# Fitting a nanobody to a bacterial cyclase

How does a binder hold on to a surface where charged and nonpolar groups lie side by side? Covering the nonpolar parts is usually favorable, but any charge stripped of water along the way needs a new partner. That was the problem posed by this site on a bacterial cyclase, and the binder was a nanobody.

The target sequence, possibly one domain of the protein: MFTLQIEHKIKDFALWKAAFDRDPVNRAASGVTAYRINQPVDDPHFVVVELDFEQREQAEALLANLQAKVWNSAEAAPALEGTPKTRILQGAA

The starting nanobody: QVQLVESGGGLVQPGGSLRLSCAASGRTFSDSIMNWVRQPPGKGLEWVSGINPDEDFPTYADSVEGRFTIIRDNDKKMVYLQMTSLKTEDTAVYYCARTRPGDVKLEYEGQGTQVTVSS

Co-folded model of the target and the binder:
Amino acid sequence: MFTLQIEHKIKDFALWKAAFDRDPVNRAASGVTAYRINQPVDDPHFVVVELDFEQREQAEALLANLQAKVWNSAEAAPALEGTPKTRILQGAA
Amino acid sequence: QVQLVESGGGLVQPGGSLRLSCAASGRTFSDSIMNWVRQPPGKGLEWVSGINPDEDFPTYADSVEGRFTIIRDNDKKMVYLQMTSLKTEDTAVYYCARTRPGDVKLEYEGQGTQVTVSS
Repeated sequence: MFTLQIEHKIKDFALWKAAFDRDPVNRAASGVTAYRINQPVDDPHFVVVELDFEQREQAEALLANLQAKVWNSAEAAPALEGTPKTRILQGAA
Repeated sequence: QVQLVESGGGLVQPGGSLRLSCAASGRTFSDSIMNWVRQPPGKGLEWVSGINPDEDFPTYADSVEGRFTIIRDNDKKMVYLQMTSLKTEDTAVYYCARTRPGDVKLEYEGQGTQVTVSS
């Protein structure tokens, strides 16, 4: 019932999606139960990702792994531009 | 559709080594994340290790990092788990599992292979 929401600029969606699909953090093993990938209708160089979890601690752990191992690696995140904005959301209704 | 056949288990002493194999058949091996999961006696499944379709970015559970190595051979449709420094708590049935593109569920269909670490 928790969602890690991530948004950031990207160089190119196809490049971003290829890196996302490599799944360097292993989303299934991290406890992600579902995810969504969206882009603003007017910005093809931006991505919004939502990752769902049963436990808040799972979302916090995945965020820490992304920050430590993925987002500061040109190999793991070749399409990343700028600093991701993140929020951990709790189901309200 | 996809069949996963595990092998290579056995009885081994603490500190020993063992290499598990997973033979895959079917159409979707090459685009799936491949994983090892295990079920210790009387407990639920726990994830052990995974590796992406490009044969890179191996990931490991904290309990096995530094001791286990996952290896993937896409040409042969094989996944391996090289285990070293085995401990009694590594005793389990080991299963090969996949996560398809766009999914987060671990899918496993094999019978598993028993690893027993005992003096």

Every structure and binding effect here was computed, and none was checked by experiment. Numbering runs sequentially along each chain, without an antibody scheme.

In the starting model, the nanobody's CDR2 loop gathered around target Arg22, a helix residue, while CDR3 reached target Ala28 and the strand carrying Tyr35. From the binder's framework, Asn35 hydrogen-bonded to target Asn26, and Trp47 rested on target Ala29. Each round compared one substitution with the parent sequence, meaning the best design up to that point.

## The target's strand and the region around Arg22

Round 1 introduced p.Val104Phe in CDR3, which was predicted to be strongly deleterious. Valine had nestled against target Val32, Thr33 and Tyr35, whereas the variant could not be placed reliably. The ring was probably too large for that space.

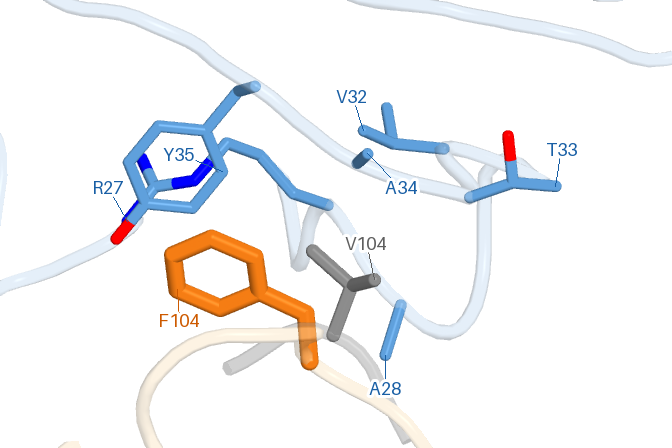
The p.Val104Phe variant overlaid on the parent pose, with the old side chain gray, the new one orange, and target Ala28, Val32, Thr33 and Tyr35 among the residues in blue. These views use one predicted model apiece and draw its polar contacts as dashes; the text follows the consensus of the predictions, so the two can differ.

With p.Phe57Val, in CDR2, the nanobody was expected to be a weaker binder. Phenylalanine had spanned target Arg22, Pro24 and Ala76. No dependable arrangement emerged with valine, which presumably lacked the ring's reach.

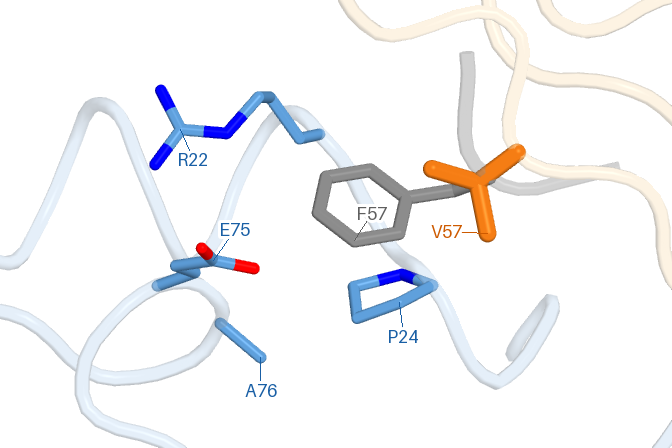
The p.Phe57Val substitution beside target Arg22, Pro24, Glu75 and Ala76.

Next came p.Ile33Asp in CDR1, and it underperformed in silico. Isoleucine had leaned on target Asp23. The new geometry was uncertain, but trading that packing for an acid beside another acid would plausibly be costly.

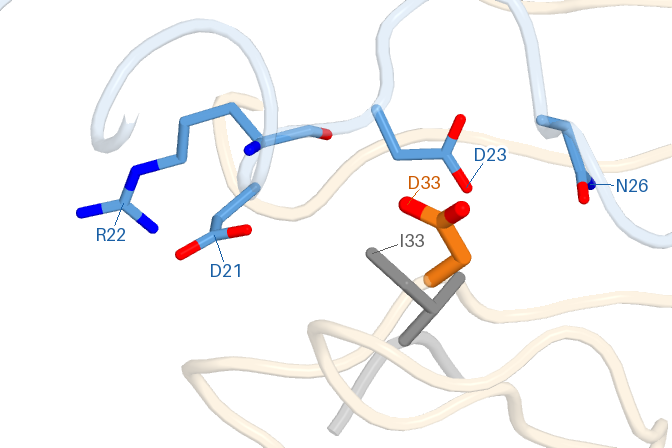
The p.Ile33Asp substitution with target Asp21, Arg22, Asp23 and Asn26.

Back in CDR2, p.Glu55Ile was predicted to be deleterious. The glutamate had no lasting partner on the target, and the variant's position was unresolved, so contacts did not explain this result.

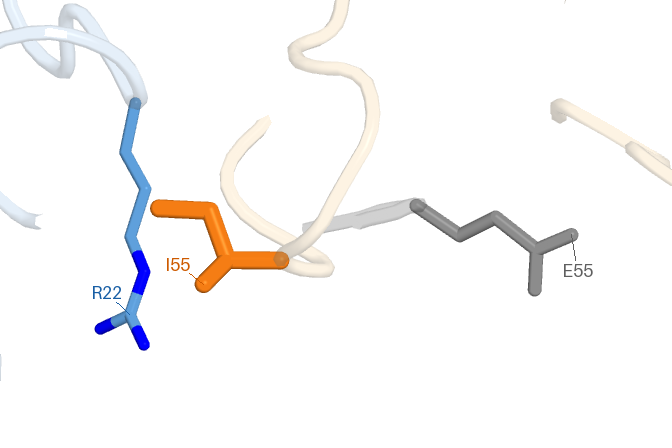
The p.Glu55Ile variant laid onto the parent pose near target Arg22.

Round 5, p.Phe57His, gave an expected weaker binder. Histidine kept a flat ring, yet no trustworthy model showed it taking over the contacts with target Arg22, Pro24 and Ala76. A smaller, more polar ring may have suited that patch poorly.

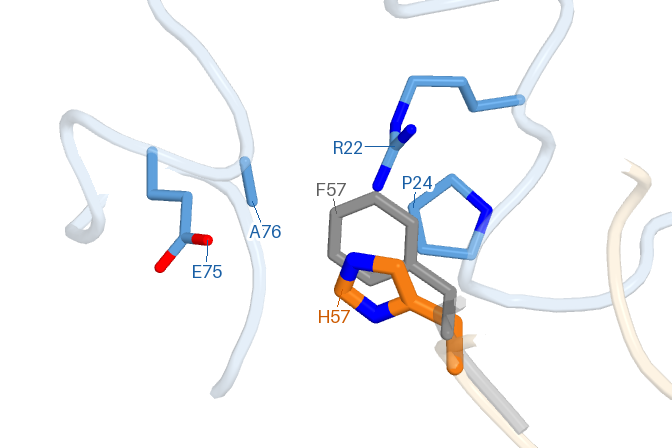
The p.Phe57His substitution among target Arg22, Pro24, Glu75 and Ala76.

For p.Ile33Glu, the predicted effect was strongly deleterious. Isoleucine's contact with target Asp23 gave way to an ill-defined complex. As with aspartate, we can suspect lost nonpolar packing and charge repulsion, this time with a longer side chain to accommodate.

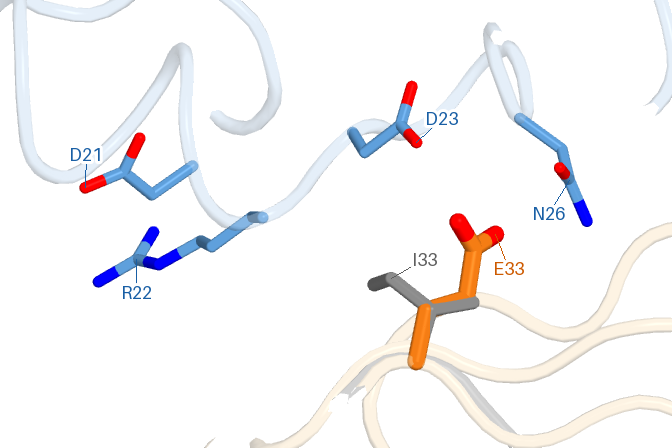
The p.Ile33Glu variant superimposed on the parent pose, with target Asp21, Arg22, Asp23 and Asn26.

## Where CDR3 and CDR2 met the helical residues

In round 7, the CDR3 substitution p.Thr99Leu underperformed by a wide margin in silico. Threonine had only grazed target Ala28, and the leucine variant found no convincing placement. So light a contact hardly explained the loss, though leucine might have crowded the base of the loop.

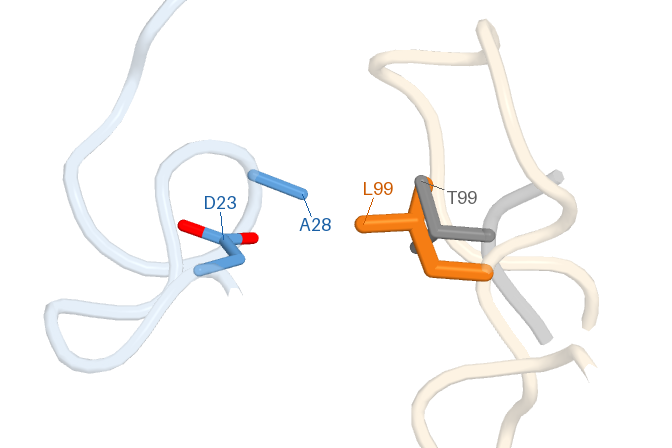
The p.Thr99Leu substitution near target Asp23 and Ala28.

The substitution p.Phe57Met was predicted to be deleterious, and it left the binding geometry in doubt. Methionine is hydrophobic but flexible. Taken with valine and histidine, it suggested that target Arg22, Pro24 and Ala76 preferred a partner that was at once broad, rigid and nonpolar.

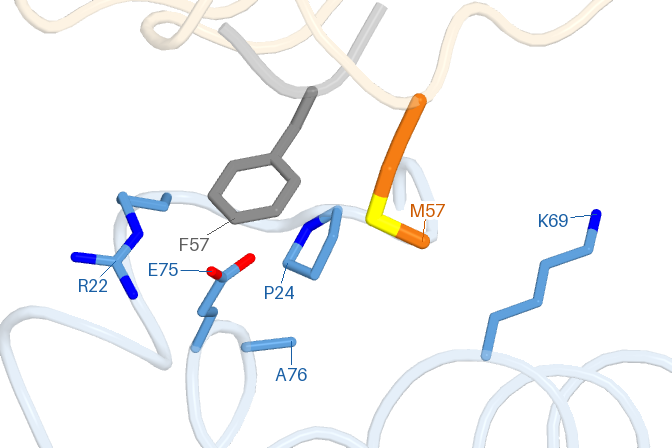
The p.Phe57Met substitution with target Arg22, Pro24, Lys69, Glu75 and Ala76.

A nanobody carrying p.Leu106Tyr, toward the end of CDR3, was expected to be a weaker binder. Leucine had sat against target Ala28, but tyrosine's contacts could not be assigned. Either the ring or its hydroxyl could have been responsible.

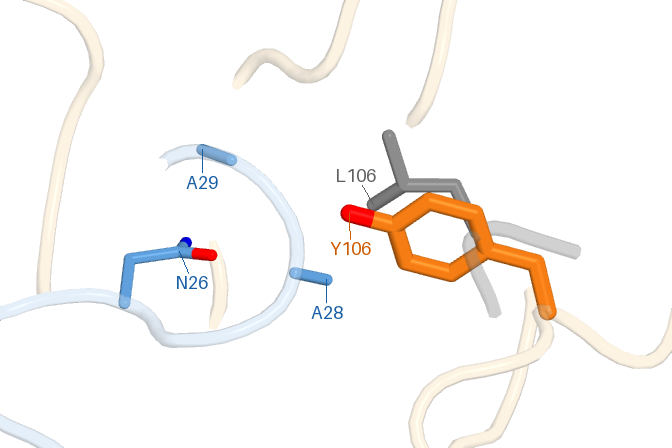
The p.Leu106Tyr substitution beside target Asn26, Ala28 and Ala29.

Round 10 brought p.Asn52Asp in CDR2, which underperformed in silico. Asparagine had touched target Arg22 and hydrogen-bonded to its backbone. The variant's model was inconclusive, but aspartate lacks the amide's hydrogen-bond donor and may have been unable to keep that bond.

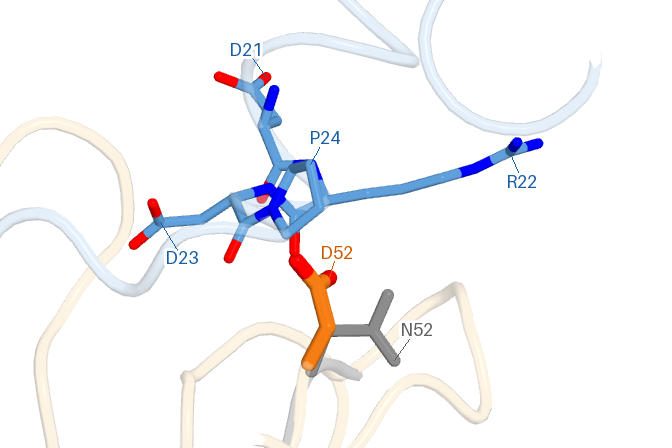
The p.Asn52Asp variant overlaid on the parent pose, with target Asp21, Arg22, Asp23 and Pro24.

In CDR3, p.Asp103Glu was predicted to be deleterious. Aspartate had merely brushed target Tyr35, and the variant settled into no clear orientation. The contacts did not reveal why one extra methylene mattered. The starting nanobody was still the parent sequence.

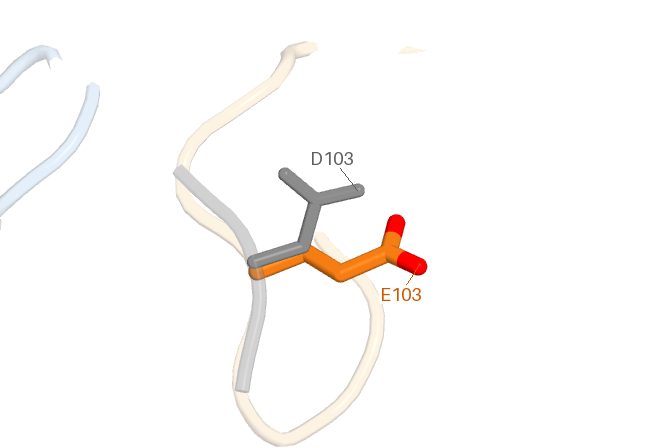
The p.Asp103Glu substitution, with no target residue close enough to be drawn.

Then came p.Leu106Phe, which outperformed the parent sequence in silico and replaced it. Where leucine had contacted target Ala28, phenylalanine covered both Ala28 and Ala29. Alanines on a helix offer a low, nonpolar surface for a ring to lie on. Recall that tyrosine had underperformed here: the comparison pointed to its hydroxyl, perhaps crowded or left without a partner.

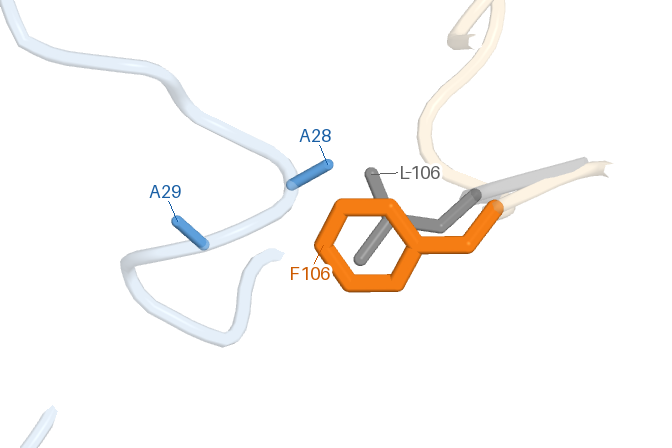
The p.Leu106Phe substitution next to target Ala28 and Ala29.

## The polar groups of target Asp23, Tyr35 and Glu75

On the parent sequence now carrying Phe106, p.Ile33Asn was predicted to be deleterious. Asparagine replaced the packing against target Asp23 with a hydrogen bond, but binder Asn52 lost its bond to the backbone of target Arg22. Since asparagine is uncharged, repulsion could not account for every result at this position. The common thread seemed to be the loss of isoleucine's nonpolar bulk.

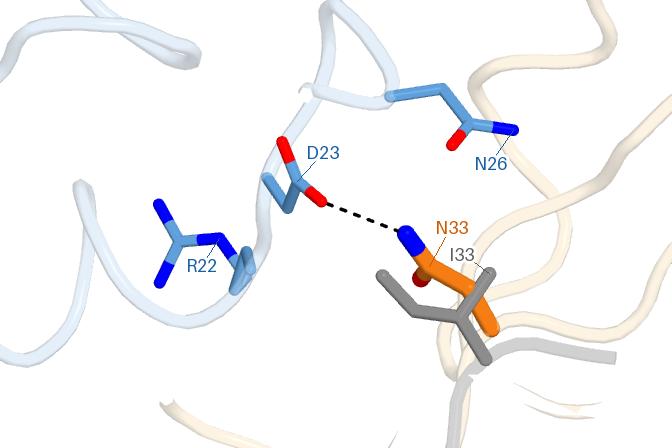
The p.Ile33Asn substitution with target Arg22, Asp23 and Asn26.

Round 14 tested p.Asp56Phe in CDR2, and the variant was expected to be a weaker binder. Aspartate had been close to the like charge of target Glu75. Phenylalanine removed that pairing but made no consistent contact of its own, and binder Val104 lost a contact it had in the parent with target Ala28. Removing the charge was apparently not enough.

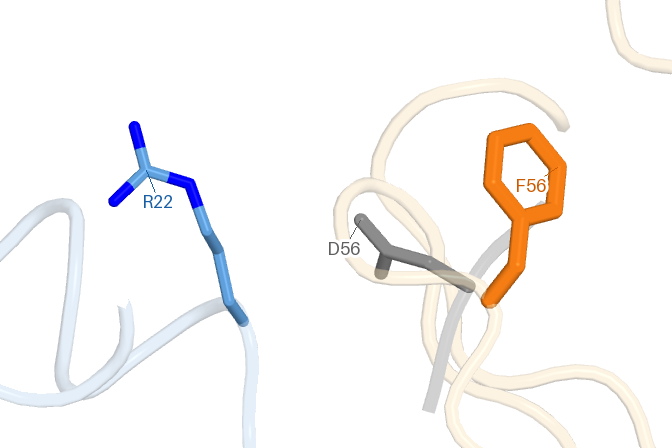
The p.Asp56Phe substitution near target Arg22.

With p.Gly102Ala in CDR3, the design underperformed heavily in silico. Glycine had only skimmed target Tyr35, while alanine hydrogen-bonded to it through the binder's backbone, and binder Pro101 came to rest on target Asp21. However, the bond from binder Asn52 to the backbone of target Arg22 disappeared again. The added methyl may have reshaped CDR3 at the expense of the fit of CDR2.

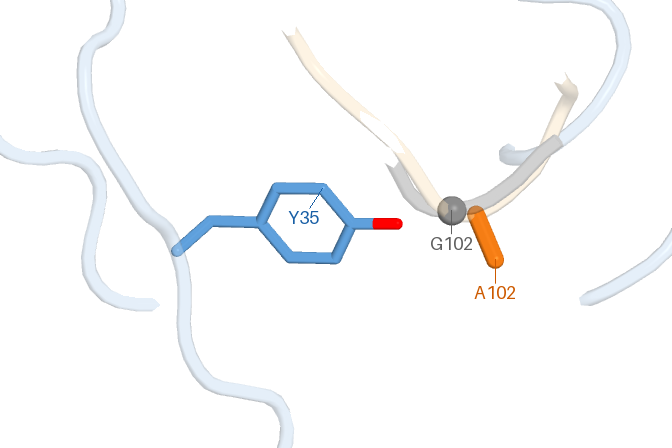
The p.Gly102Ala substitution beside target Tyr35.

In round 16, p.Asp56Lys was predicted to be beneficial, and it joined Phe106 in the parent sequence. In place of an acid facing an acid, lysine lay against target Glu75 and formed a salt bridge with it. Binder Pro53 also gained contact with target Arg22, while binder Val104 lost touch with target Ala28. Turning repulsion into attraction plausibly supplied what phenylalanine at position 56 had not.

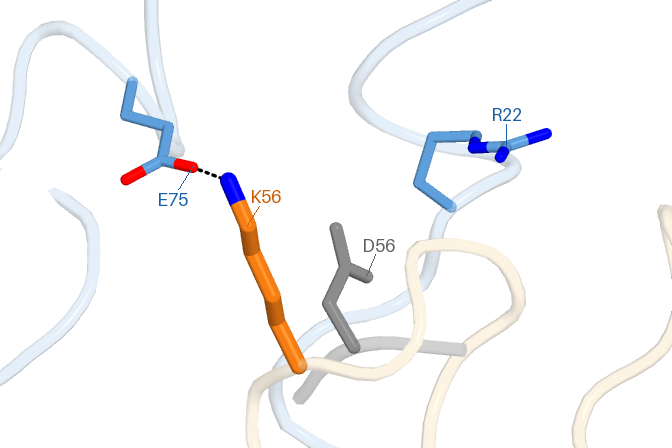
The p.Asp56Lys substitution with target Arg22 and Glu75.

One residue away, p.Glu55Gly was expected to give a stronger binder and was carried forward. Neither residue engaged the target consistently, but the surroundings shifted. Binder Phe57 and Thr59 regained contacts seen in the starting model, with target Arg22 and Asn26 respectively. Meanwhile, binder Lys56 stopped packing against target Glu75 and approached the like charge of Arg22. Because isoleucine had also removed the acid and had underperformed, albeit in an earlier parent, glycine's backbone freedom seemed a likelier explanation than charge.

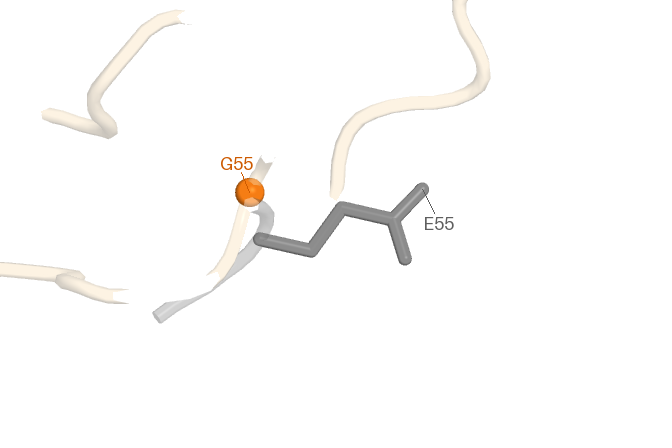
The p.Glu55Gly substitution, with no target residue near enough to appear.

## The whole interface

The best design combined p.Glu55Gly, p.Asp56Lys and p.Leu106Phe. It far outperformed the starting nanobody in silico, with an interface modeled at moderate confidence.

Its sequence: QVQLVESGGGLVQPGGSLRLSCAASGRTFSDSIMNWVRQPPGKGLEWVSGINPDGKFPTYADSVEGRFTIIRDNDKKMVYLQMTSLKTEDTAVYYCARTRPGDVKFEYEGQGTQVTVSS

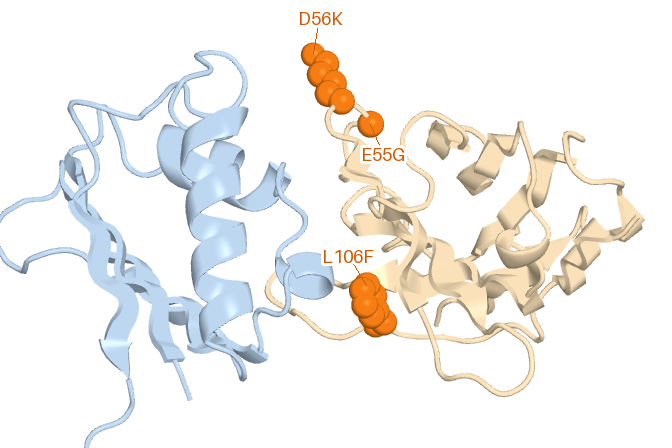
The final complex, with the target pale blue, the binder pale orange, and the side chains that differ from the start as orange spheres.

So what did this target want from a binder? The predictions favored a set of closely fitted nonpolar side chains: Phe57 across target Arg22, Pro24, Glu75 and Ala76, a compact Val104 against the strand, Phe106 over target Ala28 and Ala29, and Ile33 beside target Asp23. They also favored an amide at binder position 52, bonded to the backbone of target Arg22. Binder Asn35, Trp47 and Thr59 supported the modeled interface, as did the salt bridge from Asp54 to target Arg22, though none of these was varied.

At the edge of CDR2, the predictions favored a flexible glycine at 55 and a lysine at 56, although the lysine's salt bridge was not evident in the final model. They disfavored polar or acidic residues at 33, an acid at 52, smaller or more flexible replacements at 57, isoleucine at 55, phenylalanine at 56, a ring hydroxyl at 106, and the larger side chains tried at 99, 102, 103 and 104. A new hydrogen bond was no predicted gain when it came with the loss of the one to the backbone of target Arg22.